# A minibinder against a Salinivibrio KfrA domain protein

The target is a KfrA N-terminal DNA-binding domain-containing protein from Salinivibrio: MSYQAELARALKVLDAKGQTVTVAKVKAQLTTQVPLPLIIQAVKSAKANTPLPEMPSDDARLSDAERISQLEQQVAELSERLATLETQHLNR

The starting design is a 79-residue minibinder: SIEERILRANKAIAAYLAQEAIDVAREKRGGGEKGARELRRELRDLTSMLKDHLRRNRVPDRIADEVLRSFFAIIRAAQ

Predicted starting complex, target first:
């Protein structure tokens, strides 16, 4: 089952229960290992009432540099919120 | 440098998770012993998720420790 399908199922379950969508609650509904940045994207999409974005498969053999670039891209897609939070909380 | 990029990206992830913990703390305020237990469980789960993420991405221990310190510092500052 793809990450997108697994996350969509988890969000549907939480919605049916009338529960607030959080990272921990989505994680609890997952039956497979989903990378944390993708869970965060799913939670953000649910709160914004927008469709889940396209998500990469878990089968790439990436170098460490490629993994960092992929993580940076995922963070950049969240950047407006995360950058604001980091600035406000760390004040550096 | 690659280490600065690793640190910055993972501190951003940690900040998001810390904000989730803060939001849960606000939601569970006034929930008594049940609310306190639920908050503690949520924090434990978020901490475990962050640690697992850092391990799976092979983040050097020194950097992972700093990310975790940042996570807890954000939460502590909001109390």

The site is a mostly helical surface where the target's hydrophobic Val23, Leu36, Pro37 and Ile40 lie among polar residues such as Thr22, Lys27, Gln33 and Lys47. The binder's first two helices cover it, and the first initially also touches the target's C-terminal region. Nothing here has been tested in an assay: all structures and effects on binding are a model's predictions. Each trial alters the parent sequence, meaning the best design so far.

## Helix 1 and the surface around target Val23

Think of Y16A/E20D, the first trial, as a predicted upgrade to binding. Both changes shorten side chains on binder helix 1. Ala16 keeps the tyrosine's contact with target Ile40 but loses Val23 and Leu82. Asp20, like the glutamate, hydrogen-bonds to the target's Val23 backbone and pairs with Lys47. Binder Asp23 gains a salt bridge to that lysine, and binder Val24 meets target Thr22, which may offset the lost packing. Both changes carry forward.

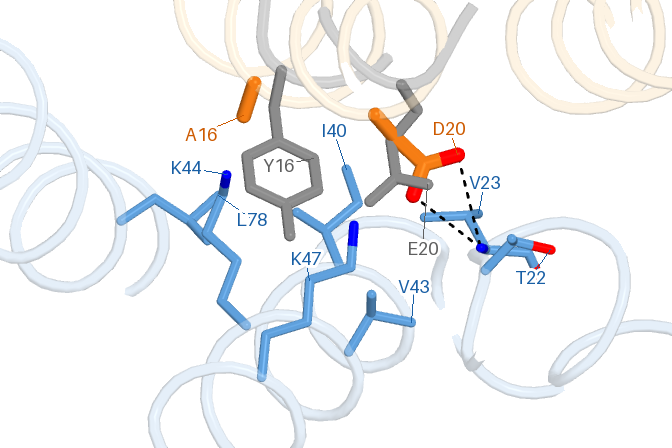
Y16A/E20D near target Thr22, Val23, Ile40 and Lys47, with old side chains gray, new ones orange and target residues blue. Dashes in these pictures mark polar contacts in a single prediction; the description keeps to bonds found in a majority of the models.

D20E/E42T on the binder: predicted binding is up against the parent sequence. The restored Glu20 hydrogen-bonds to the backbones of both Val23 and Ala24 on the target, although the salt bridges to Lys47 disappear. On binder helix 2, Thr42 gives up the glutamate's hydrogen bond to target Thr22. Removing a nearby negative charge may help Glu20 settle, but the trial cannot separate the two changes. Both are kept.

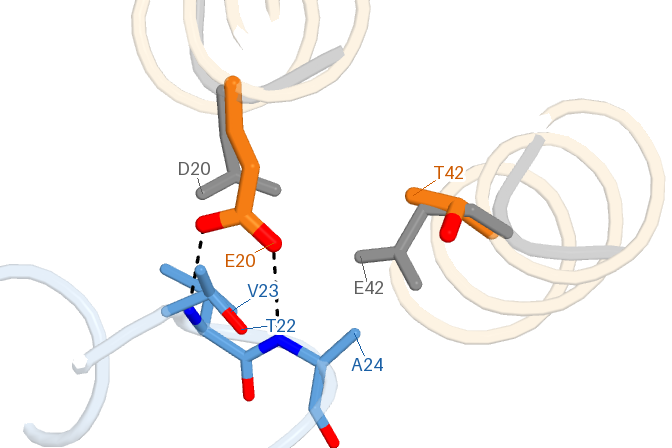
D20E/E42T beside target Thr22, Val23 and Ala24.

It seems from the prediction that the E20I/D23Q/R58H variant binds far less strongly than the parent sequence. The model finds no reliable placement for it, so only the old contacts can guide us. Binder Asp23 only grazes target Lys47, and the binder's loop residue Arg58 has no lasting partner. The likeliest culprit is Ile20, whose side chain cannot accept the glutamate's hydrogen bonds.

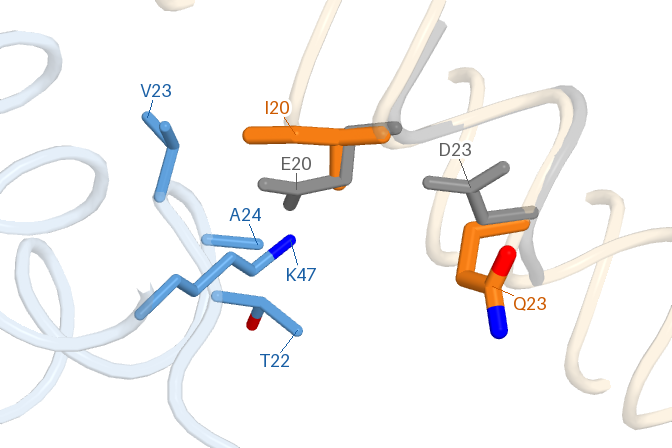
E20I and D23Q overlaid on the parent complex, near target Thr22, Val23, Ala24 and Lys47.

If you make E20I/L46H in this binder, predicted binding goes down sharply. Ile20 rests against target Val23 and Val43 without the backbone hydrogen bonds. His46, on helix 2, keeps the leucine's contact with target Val23 and adds Ala24, but brings a polar ring to a nonpolar spot. The binder shifts and forms salt bridges to target Lys25 and Lys47, apparently too little compensation. The parent sequence stands.

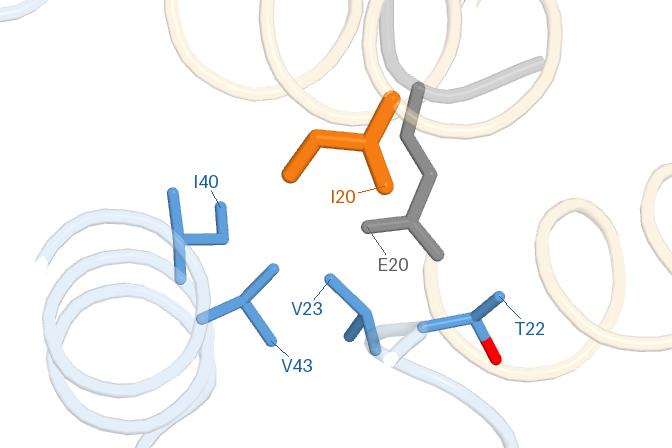
E20I among target Thr22, Val23, Ile40 and Val43.

## The flank near target Gln33 and Leu36

The sequence containing N10L/R56F is predicted to bind more loosely. Position 10, on helix 1, has no persistent target contact with either side chain. On helix 2, Arg56 lies against target Gln33, whereas Phe56 loses that contact and the binder moves. A flexible, polar side chain plausibly suits this loop glutamine better than a rigid ring, though N10L may contribute. Neither change is kept.

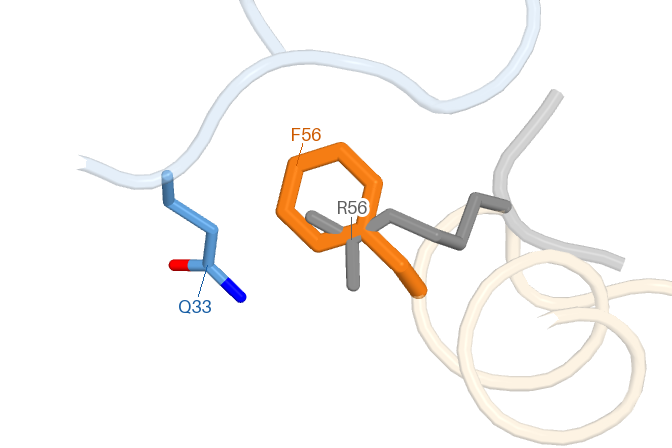
R56F next to target Gln33.

Think of R5Y/L17Y as a large downgrade to modelled binding. In the parent's first helix, Arg5 forms a salt bridge with target Glu72, and Leu17 nestles among target Val23, Leu36 and Ile40. Tyrosine removes the charge at the first position and may crowd the second. The variant has no trustworthy bound structure in which to check this, and it is set aside.

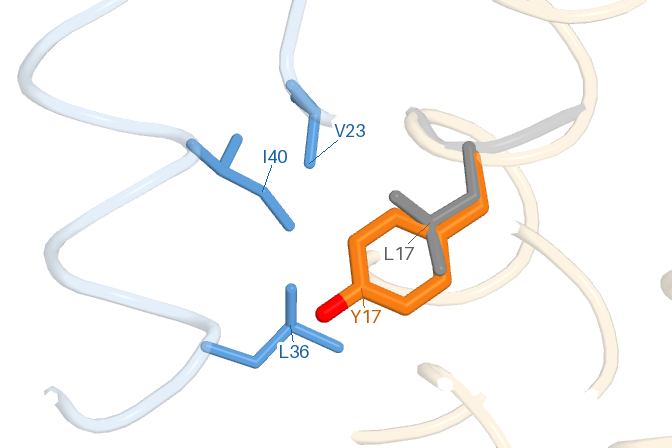
L17Y overlaid on the parent complex, with target Val23, Leu36 and Ile40.

## The binder's N-terminus and the middle of the interface

I2P/E3P/A16Y on the binder: computed binding is up against the parent sequence. Where Ala16 reaches only target Ile40, Tyr16 spreads over Val23, Ile40 and Lys44, a surface whose aliphatic carbons suit an aromatic ring. The binder shifts, and its Leu17 leaves target Ile40. Positions 2 and 3 have no steady target contact before or after, but prolines could influence how helix 1 begins, so the tyrosine cannot take sole credit. All three changes carry forward.

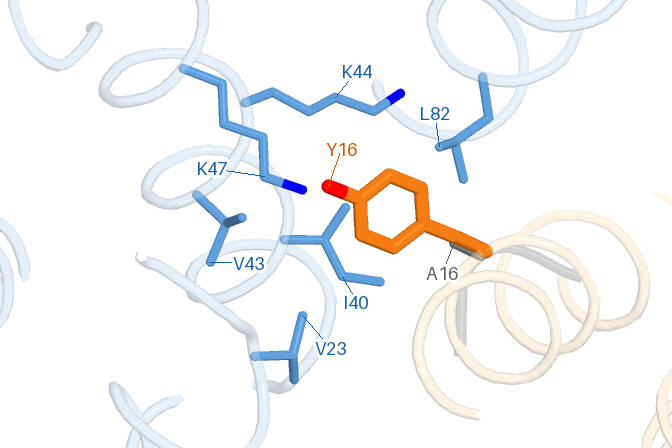
A16Y near target Val23, Ile40, Val43 and Lys44.

It seems that the P3E/L54M variant binds about as strongly as the parent sequence in the model. Neither binder position, one in helix 1 and one in helix 2, engages the target with its old or new side chain. The result suggests that Pro3 is dispensable, and the parent sequence stays.

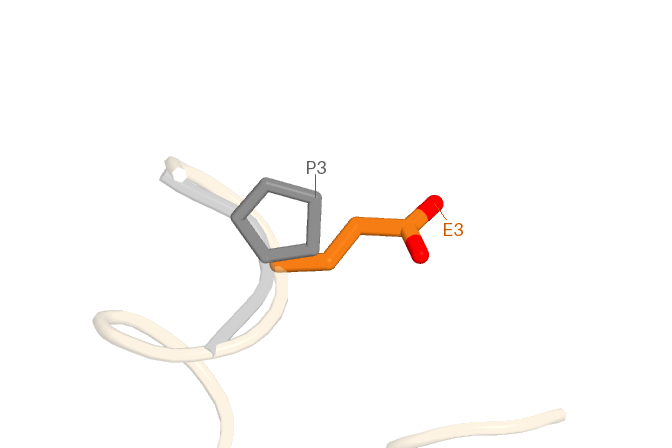
P3E, with no target residue close enough to draw.

If you make E20Q/L46F, expected binding falls steeply. Gln20 retains the hydrogen bond to the target's Val23 backbone but loses the one to Ala24, along with the packing against Thr22. Phe46 touches target Val23 and Ala24 just as the leucine does. The binder shifts, gaining contacts with target Ile68, Glu72 and Val75 while its Ile13 leaves Ile40 and its Arg56 leaves Gln33. The lost charge, the added bulk or both could be responsible, and both changes are dropped.

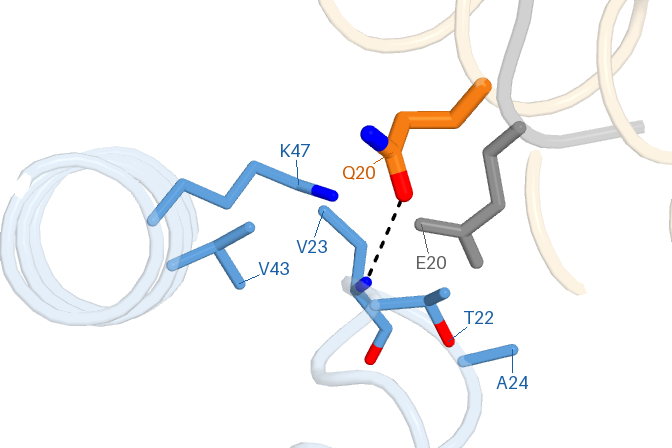
E20Q beside target Thr22, Val23 and Ala24.

The sequence containing L39A/L54F is predicted to bind with roughly unchanged tightness. Both positions lie on binder helix 2 and lack steady target contacts in either form. The binder moves, yet seems to tolerate one smaller and one larger side chain here. The parent sequence is retained.

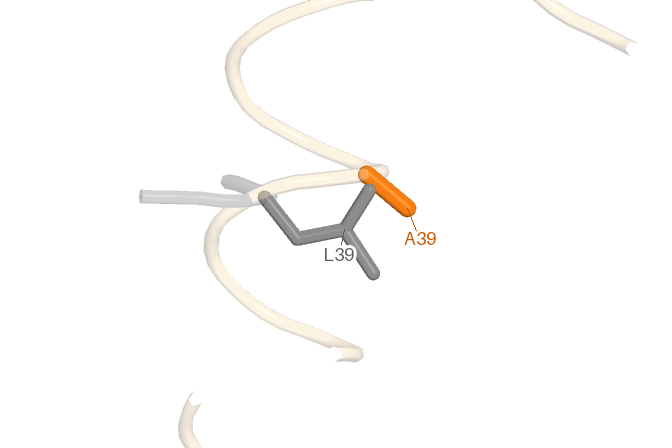
L39A, with no target residue near enough to show.

## The face of helix 1 and its helix 2 neighbours

Think of Y16W/E20F/N57I as a major predicted downgrade, with no dependable bound arrangement. Phe20 cannot reproduce the glutamate's hydrogen bonds to the target backbone, and Trp16 may be too large for the tyrosine's place against target Val23, Ile40 and Lys44. Binder Asn57, on helix 2, has no regular contact to lose. None of the changes is kept.

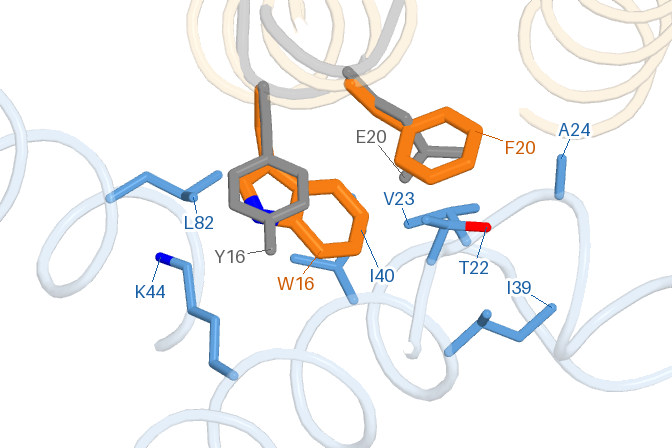
Y16W and E20F overlaid on the parent complex, near target Val23, Ala24, Ile40 and Lys44.

Y16V/L17F/E20D on the binder: predicted binding is far down against the parent sequence. Val16 reaches only target Ile40, while Phe17 keeps the leucine's partners, Val23 and Leu36. Asp20 gains a salt bridge to target Lys47 but loses the Ala24 hydrogen bond. As the binder shifts, its Ile13, Leu46 and His53 lose target Leu36, Val23 and Pro37, respectively. A similar pair of changes at 16 and 20 is favored in the first trial, so the cost may depend on Phe17 or the surrounding sequence. The variant is discarded.

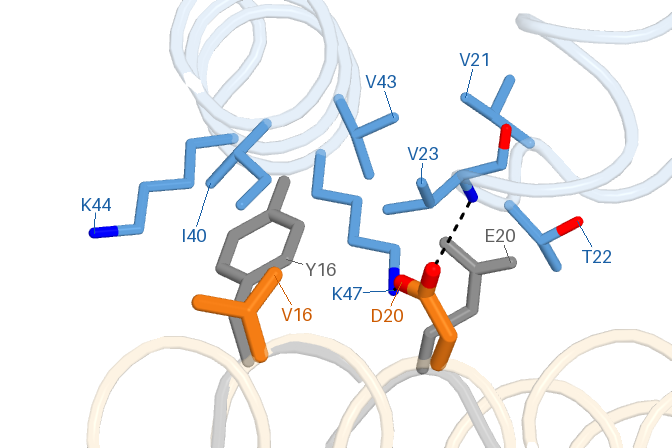
Y16V and E20D among target Thr22, Val23, Ile40 and Lys47.

It seems that the D52Y/H53L variant binds much less strongly than the parent sequence in the prediction, which cannot place it with confidence. On binder helix 2, Asp52 has no stable target contact, but His53 lies against target Leu36 and Pro37. A flat ring may fit there better than branched leucine, although an effect of Tyr52 cannot be excluded. The parent sequence stays.

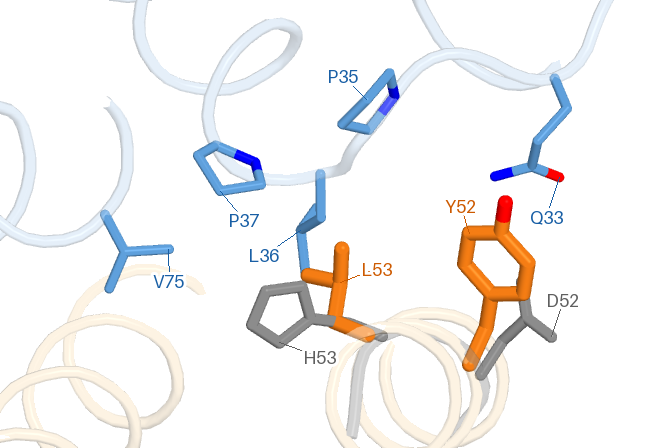
D52Y/H53L overlaid on the parent complex, near target Gln33, Leu36 and Pro37.

## The target backbone at Val23 and Ala24

If you make Q19E/E20D, modelled binding drops a long way. Binder position 19 has no steady contact either way. Asp20 still touches target Thr22 and bonds to the Val23 backbone, but misses Ala24, perhaps because it is one carbon shorter. The binder repositions, gaining target Ile68 and Glu72 while its Ile13 loses Ile40. The added charge at 19 may also matter. Neither change carries forward.

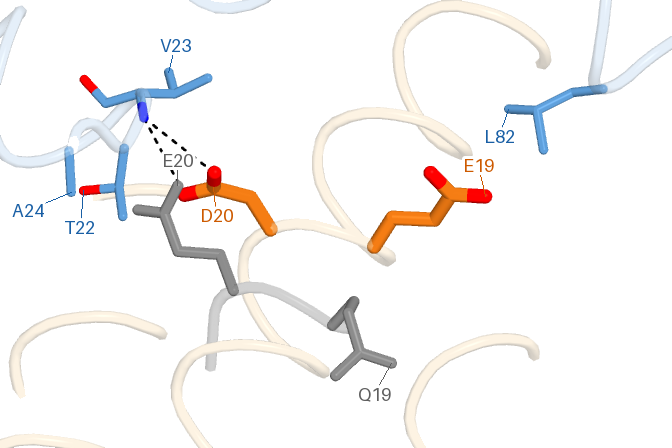
Q19E/E20D with target Thr22, Val23, Ala24 and Leu82.

The sequence containing A15R/E20W is predicted to bind far more loosely, and no convincing complex emerges. Binder Ala15, on helix 1, has no lasting target contact, so suspicion falls mainly on Trp20, a bulky ring replacing a carboxylate that bonds to the target backbone. The parent sequence is unchanged.

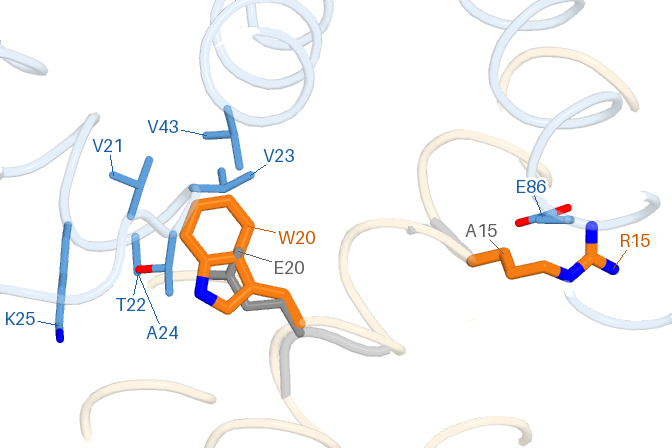
A15R/E20W overlaid on the parent complex, near target Thr22, Val23, Ala24 and Glu86.

Think of A15L/E20K/M49I as a severe downgrade to predicted binding, again without a reliable placement. Lys20 reverses the charge and cannot accept the glutamate's hydrogen bonds. On helix 2, branched Ile49 may not follow the methionine's path across target Val23 and Lys27. Position 15 has no steady contact to forfeit. The effects cannot be separated, and all three changes are dropped.

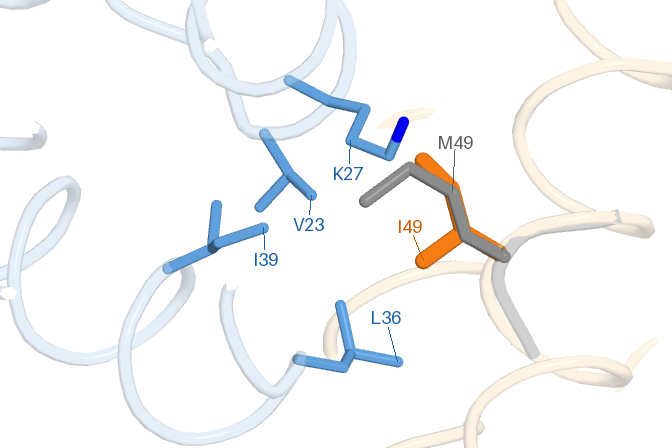
M49I overlaid on the parent complex, with target Val23, Lys27, Leu36 and Ile39.

## The whole interface

The best design overall comes from the I2P/E3P/A16Y trial: SPPERILRANKAIAAYLAQEAIDVAREKRGGGEKGARELRRTLRDLTSMLKDHLRRNRVPDRIADEVLRSFFAIIRAAQ

It is predicted to bind far better than the start, with a confidently modelled interface. Because positions 16 and 20 return to their starting residues, the net difference is I2P/E3P/E42T. None of these new side chains steadily touches the target, so their contacts do not explain the gain.

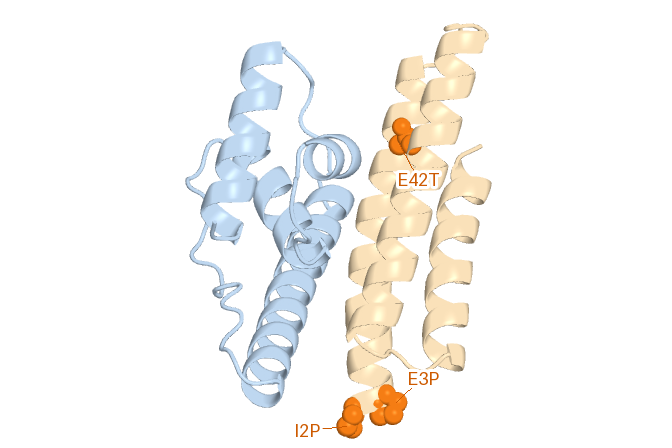
The final complex, with the target pale blue, the binder pale orange and side chains that differ from the start as orange spheres.

The predictions favor a binder that surrounds target Val23 and covers Leu36 and Ile40. Helix 1 supplies aliphatic Ile13 and Leu17 and aromatic Tyr16. Helix 2 supplies nonpolar Leu46 and Met49, the His53 ring against target Leu36 and Pro37, and long, polar Arg56, which hydrogen-bonds to target Gln33.

At binder position 20 they favor glutamate, whose length and charge appear suited to the backbone amides of target Val23 and Ala24. Aspartate features in one early improvement, but once Glu20 bonds to both amides, every variant replacing it fares far worse, always alongside other changes. The predictions argue against hydrophobic, neutral or positive residues there and, more tentatively, against rings at 17, 46 and 56 or leucine at 53. They tolerate the changes tried at binder positions 3, 39 and 54, and they give little support to trading the paired backbone hydrogen bonds for peripheral salt bridges.